# Editing a nanobody against a PadR family regulator

The target is a PadR family transcriptional regulator from Haloarculaceae.

Target sequence: MGPSDDDDVPRINTELQILKFMSDYDIPLQPRQIFGGMIVKEDVTFSYGTLQNKLSDLVEAGDLDRVKIDRDGSVDVMDDNEGGRANYLITERGKERIEREYP

Starting nanobody, numbered sequentially along the chain: EVQLQASGGGLVQPGGSLRLSCAASGIIVEEYTISWYRQAPGKQREVVATINHAGIIFYQDSVEGRFTISRDMAKNTVYLQMNSLKPEDTAVYFCNARPRGSYDLNYWGQGTQVTVSS

Predicted complex (target, then binder):
Amino acid sequence: MGPSDDDDVPRINTELQILKFMSDYDIPLQPRQIFGGMIVKEDVTFSYGTLQNKLSDLVEAGDLDRVKIDRDGSVDVMDDNEGGRANYLITERGKERIEREYP
Amino acid sequence: EVQLQASGGGLVQPGGSLRLSCAASGIIVEEYTISWYRQAPGKQREVVATINHAGIIFYQDSVEGRFTISRDMAKNTVYLQMNSLKPEDTAVYFCNARPRGSYDLNYWGQGTQVTVSS
């Protein structure tokens, strides 16, 4: 009991696991939808808070965009100070990262 | 010219069923990611179900186990079978098609109203 820190560290890159999920569907998704979908489809070992942090990191890296779906259905990048529920959408950069880095 | 025609909405009682159809022209549905979205008054349009080009299916948590997305290649049509309908499923439902490899191309159909009420 109380094993080394290596036992608690994910063996699979959590960012890549999330990005692969987003690449498979290639649609705008809210964080709760991403988390729920990954729990159903995969063996999730990270918290919702970790997911939110990784989504922010992926946006900063340019692998995802924060987007909104407007009333007419258009998908637009959200401003930092914009209210409402954010969706996340994989970019072409993110798709290229998956092709390069995901086995 | 790409066209998506959504149909099959209506008024049903709670616990009822409806089947929505998204008939496509100008694309081959199996080569696209096809999604059903819904939008209630005053709310953002949200994804309900999707099927990607590889046949991998996603459902939003609130509809998992009640809704089924499927494709009919012969009719170039995608369906959403909605069972055990609840008042919170009331919305305008839209189908959407996204081509592979394109971030900024989206094709939307006209909405079809689903109303679940006693």

All structures and effects on binding described here come from a prediction model, and none is a laboratory measurement.

## 1. F58Y

F58Y ranks far lower than the starting design. The binder's F58, in CDR2, rests against target F21, Y25, L29, Q33 and G37, a largely nonpolar patch. Tyrosine adds only a hydroxyl, yet the model can no longer place the binder reliably. The patch may lack room or a hydrogen-bond partner for that group.

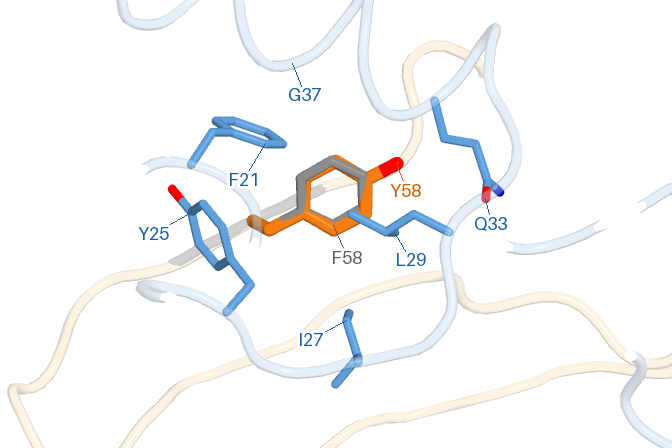
F58Y overlaid on the earlier pose near target F21, Y25, L29 and G37, with the old side chain gray, the new one orange and target residues blue. Only one of the repeated predictions is pictured each time, with dashes for its possible hydrogen bonds; the text goes by what most predictions agree on, which may be fewer bonds.

## 2. R98T and Y103V

The calculation disfavors R98T with Y103V. In the binder's CDR3, R98 forms a salt bridge with target D26 and hydrogen-bonds to its backbone, while Y103 hydrogen-bonds to target D65 and lies against L89. Threonine has no charge and valine no hydroxyl, and both are shorter. The pose becomes uncertain, and either edit could be responsible.

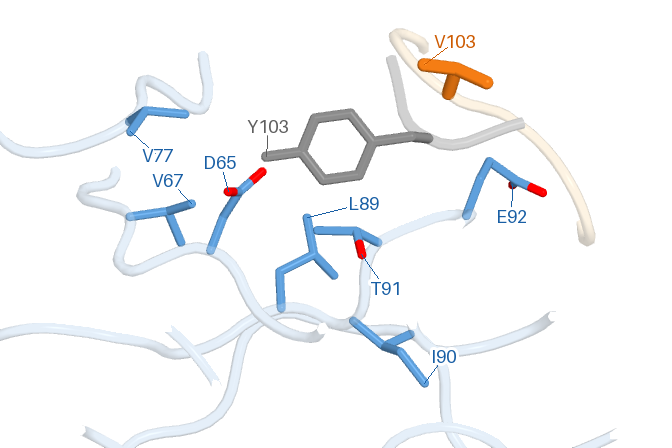
Y103V with target D65, L89 and T91.

## 3. N52Q and F58H

Together, N52Q and F58H rank much lower, with no dependable pose. The binder's N52, in CDR2, hydrogen-bonds to the backbone of target D24, and glutamine's extra carbon may overshoot it. Histidine puts a smaller, more polar ring on the patch that F58 covers. Their effects cannot be separated.

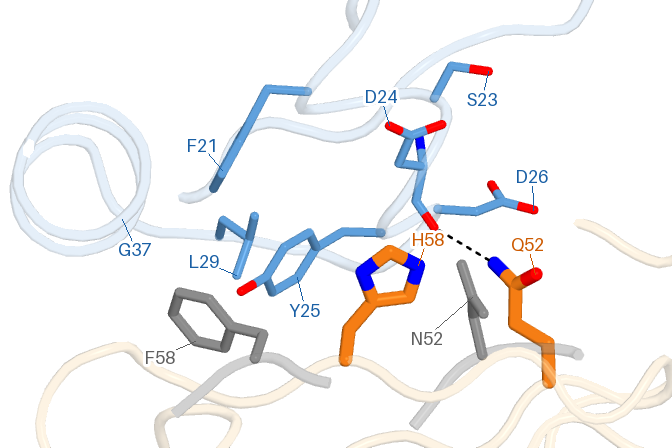
F58H and N52Q with target F21, D24, Y25 and L29.

## 4. T50D

T50D is disfavored. The binder's T50, in CDR2, sits against target Y25 and I27. Aspartate would bring a charge up to these hydrophobic side chains, where shedding its water is probably costly. The variant's placement is too uncertain to confirm this.

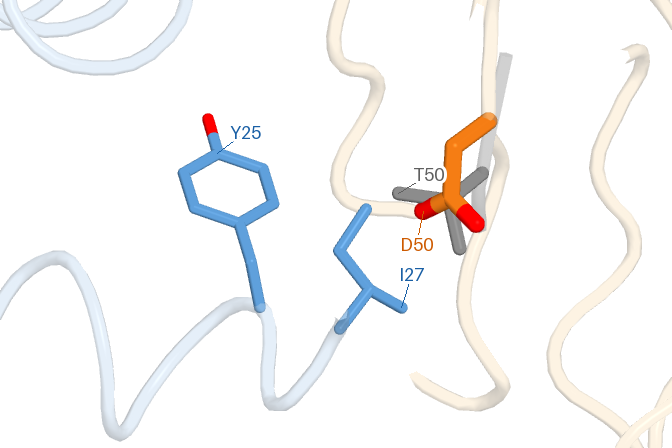
T50D with target Y25 and I27.

## 5. G101I

G101I ranks lower, and the model loses confidence in the complex. The binder's G101, in CDR3, only grazes target E92 and K95, so contacts explain little. The loop may need glycine's backbone freedom, or a bulky nonpolar group may fit poorly beside those charges.

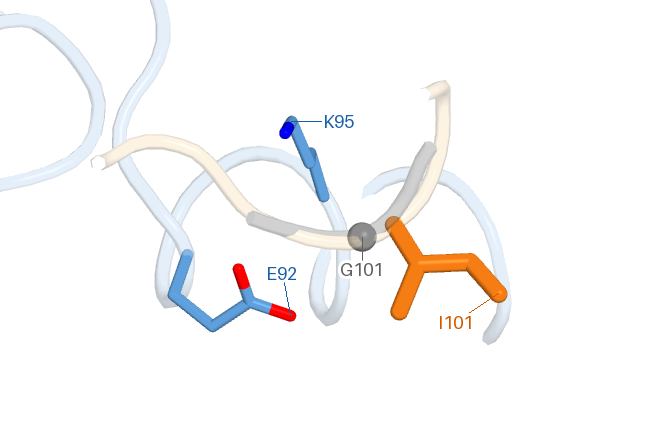
G101I with target E92 and K95.

## 6. T50I

T50I also ranks below the starting design. Isoleucine looks a natural chemical match for target Y25 and I27, which the binder's threonine touches, but no reliable pose emerges. Being hydrophobic is evidently not enough here, and the larger side chain may crowd the site.

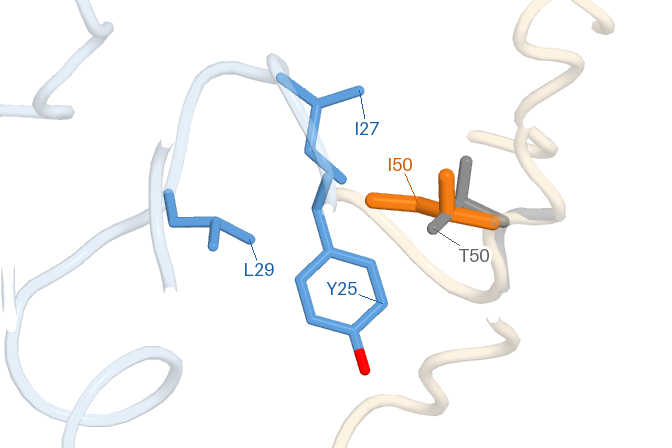
T50I overlaid on the earlier pose, with target Y25, I27 and L29.

## 7. T50W and Y103K

The calculation strongly disfavors T50W with Y103K. Tryptophan asks for far more space beside target Y25 and I27 than threonine does. Lysine could in principle pair with target D65, but it gives up the ring that lies on L89. With two edits and an unresolved pose, neither explanation is isolated.

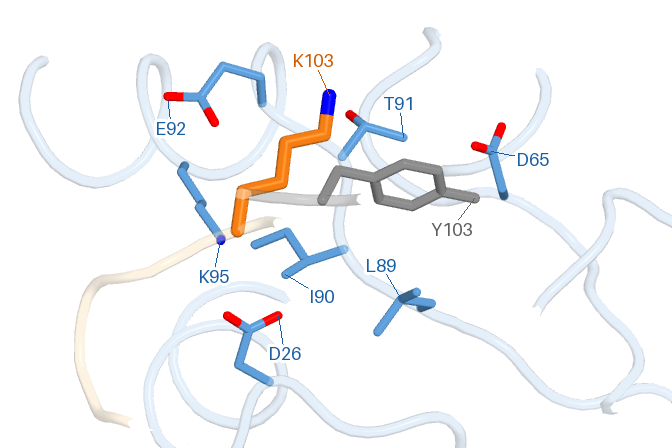
Y103K with target D65, L89 and E92.

## 8. R100P and N106F

R100P with N106F ranks higher and becomes the running best. Both lie in the binder's CDR3. N106 only brushes target V75, whereas F106 settles against both V75 and P28, nonpolar residues well suited to an aromatic ring. The binder's R98 also comes to lie against target D26, though close to the like charge of K95.

Position 100 has no lasting target contact before or after, but proline may stiffen the loop. The new packing is the more visible explanation, although the gain belongs to the pair.

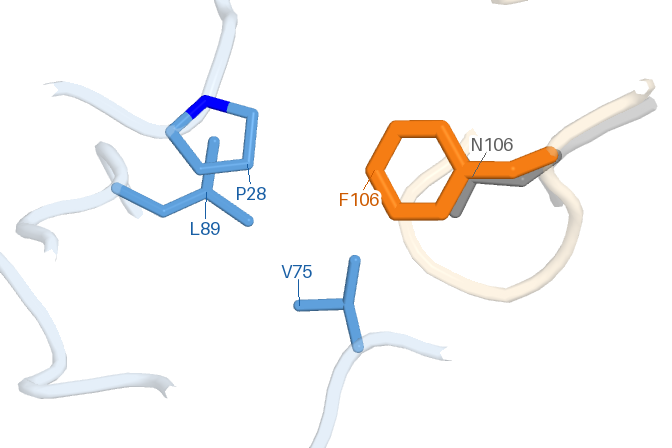
N106F with target P28, V75 and L89.

## 9. G101M and F106R

Against the new running best, G101M with F106R ranks far lower. Arginine replaces the ring on target P28 and V75 with a charged group, and methionine adds bulk where glycine hardly reaches target E92 and K95. Either could account for the model's failure to settle on a pose.

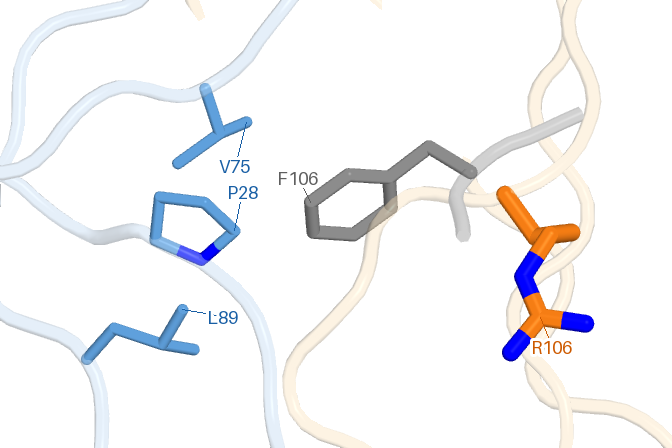
F106R overlaid on the earlier pose, with target P28, V75 and L89.

## 10. I57D

I57D is disfavored. In the running best, the binder's I57, in CDR2, makes only glancing contact with target Y25 and K41. D57 hydrogen-bonds to both, but through its backbone, so these bonds do not use the new charge. Meanwhile, the binder's framework residue Q44 loses its hydrogen bond to the backbone of target R85, which may offset the local gain.

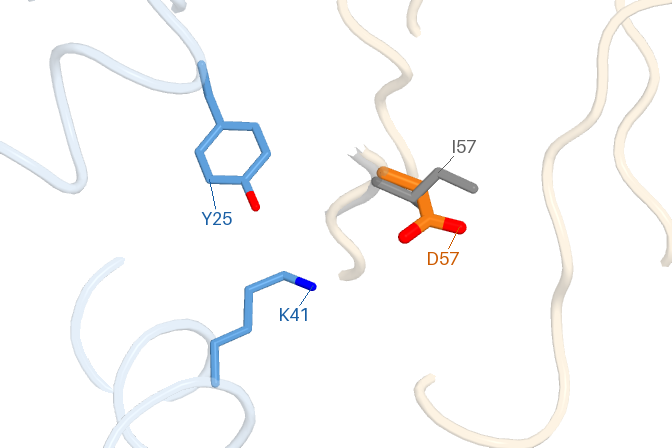
I57D with target Y25 and K41.

## 11. T33A and R98G

T33A with R98G ranks much lower and leaves the binder's position uncertain. The binder's T33, in CDR1, lies at the fringe of target Y25 and I27. R98 has more to lose, since glycine cannot supply its salt bridge, hydrogen bond or packing with target D26. That loss is the likelier cause, though T33A is not tested separately.

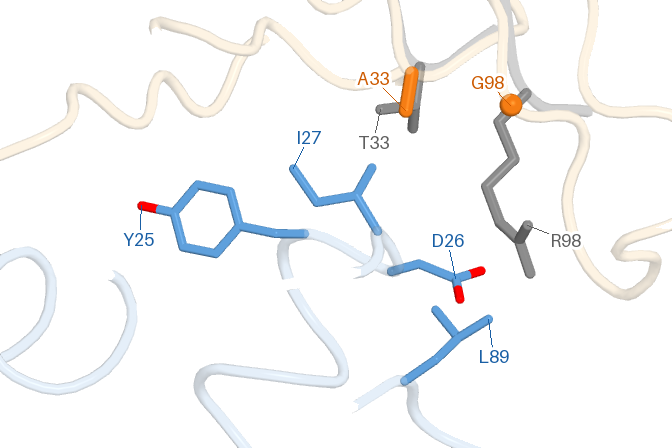
R98G and T33A with target Y25, D26 and I27.

## 12. F58Y and R98Y

F58Y with R98Y is strongly disfavored, again without a trustworthy pose. Tyrosine at binder position 98 removes the repulsion from target K95 but also the charge pairing with D26. Because F58Y alone already ranked far lower on the patch around target F21, this variant says little about R98Y itself.

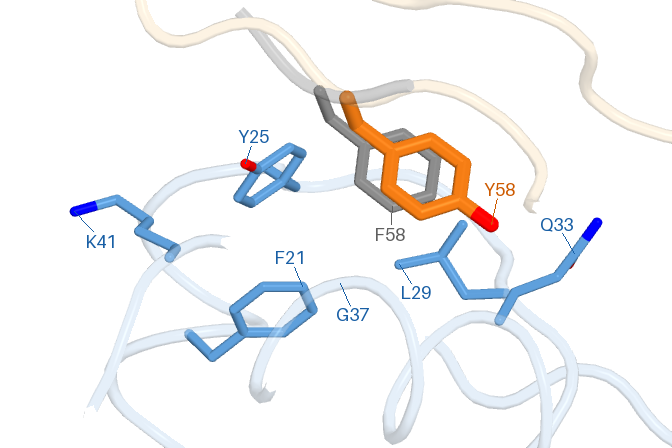
F58Y with target F21, Y25, L29 and G37.

## 13. I34M and I56M

The calculation favors I34M with I56M, and both edits join the running best. In the binder's CDR2, I56 touches target Y25, while the longer, more flexible M56 reaches D24 as well. Position 34, in CDR1, has no persistent target contact with either side chain, so any contribution is presumably indirect. Broader contact along the target helix is a plausible reason, but neither edit is tested alone.

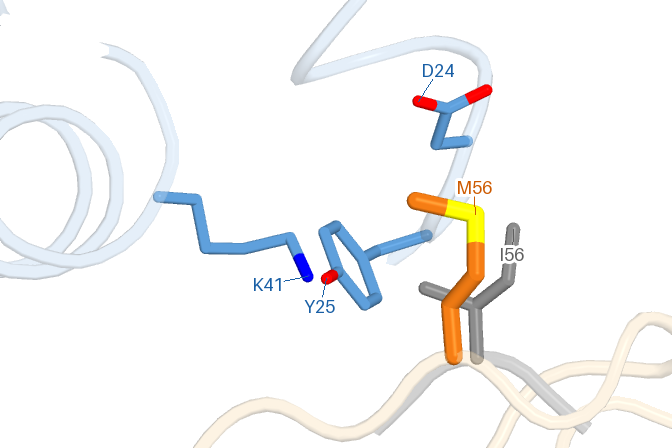
I56M with target D24, Y25 and K41.

## 14. I57V and F106L

I57V with F106L ranks below the running best. The binder's V57 gains backbone hydrogen bonds to target Y25 and K41, and L106 still meets target P28 and V75. The contacts therefore do not explain the drop, although leucine may cover that surface less fully than phenylalanine.

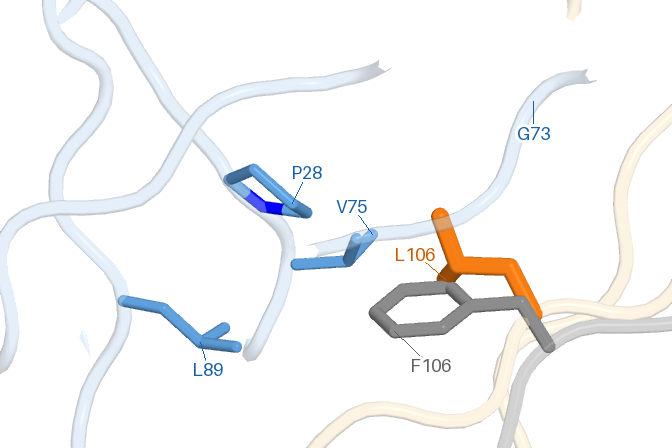
F106L with target P28, V75 and L89.

## 15. I57F

I57F ranks lower. Where the binder's isoleucine only skims target Y25 and K41, F57 makes a backbone hydrogen bond to Y25, and the binder's L105 gains contact with target I69. The ring itself finds no clear partner. The cause of the decline is not evident, and added contacts need not mean a higher rank.

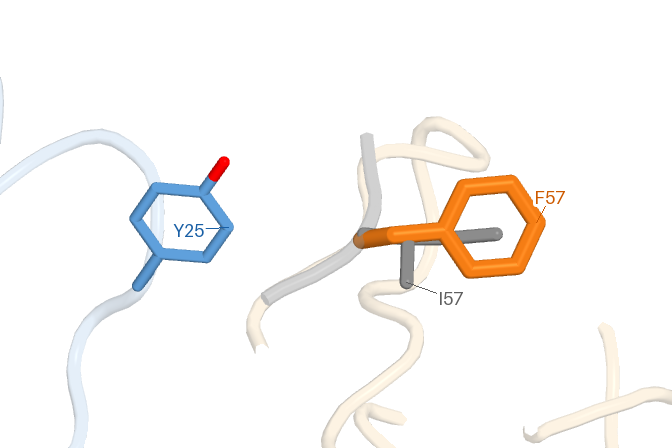
I57F with target Y25.

## 16. T50P

T50P ranks far higher and becomes the running best. By this stage the binder's T50 touches only target I27, whereas P50 nestles against both I27 and Y25. Elsewhere in the binder, T33 and framework Y37 gain hydrogen bonds to the backbones of target Y25 and P28, respectively. Framework V47 meets target L29, while F58 loses contact with target Q33.

Proline is compact and nonpolar, and it restricts the backbone. It may let this face of the binder seat more closely, which would fit the lower ranks of the charged aspartate and the bulkier isoleucine and tryptophan in earlier variants.

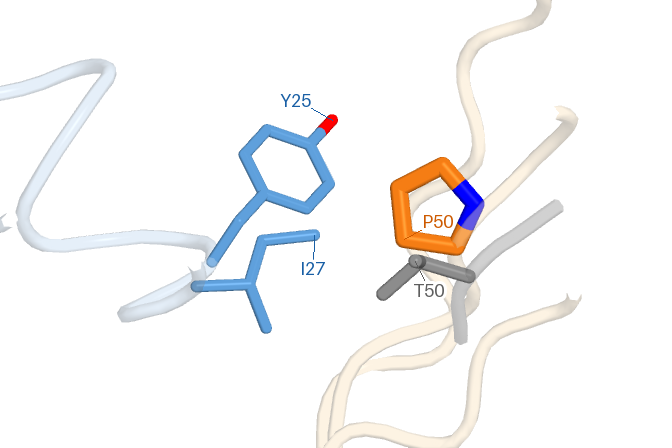
T50P with target Y25 and I27.

## 17. R98L and F106L

R98L with F106L is strongly disfavored. The binder's L98 still touches target D26 and avoids the repulsion from K95, but loses the salt bridge, the hydrogen bond and contact with I27. F106 spans target P28, V75 and L89 in the running best, while L106 keeps only V75. The binder's Q44 also loses its bond to the backbone of target R85. Both edited sites give up contacts, so both may contribute.

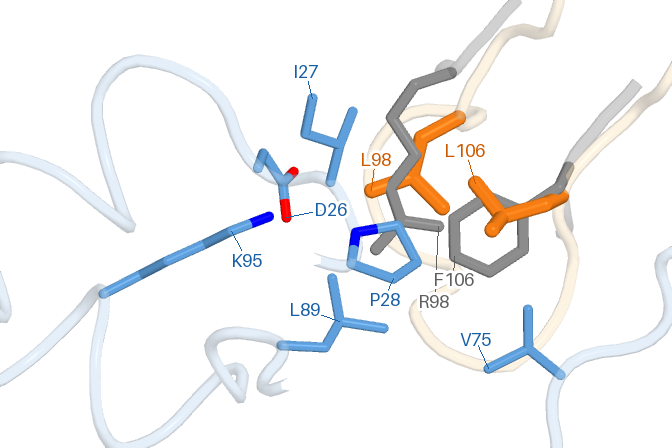
R98L and F106L with target D26, I27, P28, V75 and L89.

## What this target wants from a binder

The best design is variant 16, which carries I34M, T50P, I56M, R100P and N106F. It ranks far higher than the start, and its interface is predicted with confidence.

Final sequence: EVQLQASGGGLVQPGGSLRLSCAASGIIVEEYTMSWYRQAPGKQREVVAPINHAGMIFYQDSVEGRFTISRDMAKNTVYLQMNSLKPEDTAVYFCNARPPGSYDLFYWGQGTQVTVSS

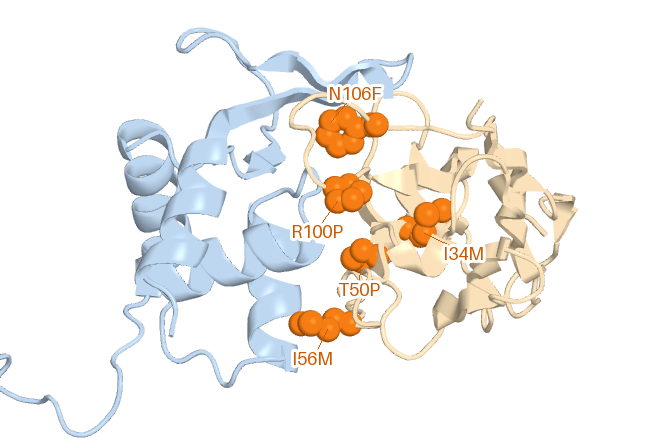
The final complex, with the target pale blue, the binder pale orange and side chains that differ from the start as orange spheres.

The predictions favor a close fit around target D24 through L29, where a helix runs into a loop. The binder's compact P50 sits against target Y25 and I27, and F58 covers the nonpolar patch around F21. Flexible M56 lies along target D24 and Y25, while the binder's N52 and T33 hydrogen-bond to the backbone there.

In CDR3, the favored design has a positive R98 for target D26, an aromatic F106 over P28, V75 and L89, and Y103 offering a hydroxyl to D65 and a ring to L89. These preferences rest on paired edits. The framework residues Y37, Q44, R45, V47 and W108 extend the modelled interface, notably to target L29, I69, R71, G73 and R85, but none was varied.

The predictions argue against charge or bulk at binder position 50, more polar rings at 58, and large side chains at 101. They also favor keeping isoleucine at 57, even when a replacement adds backbone hydrogen bonds, and every variant that gives up R98, Y103 or F106 ranks lower.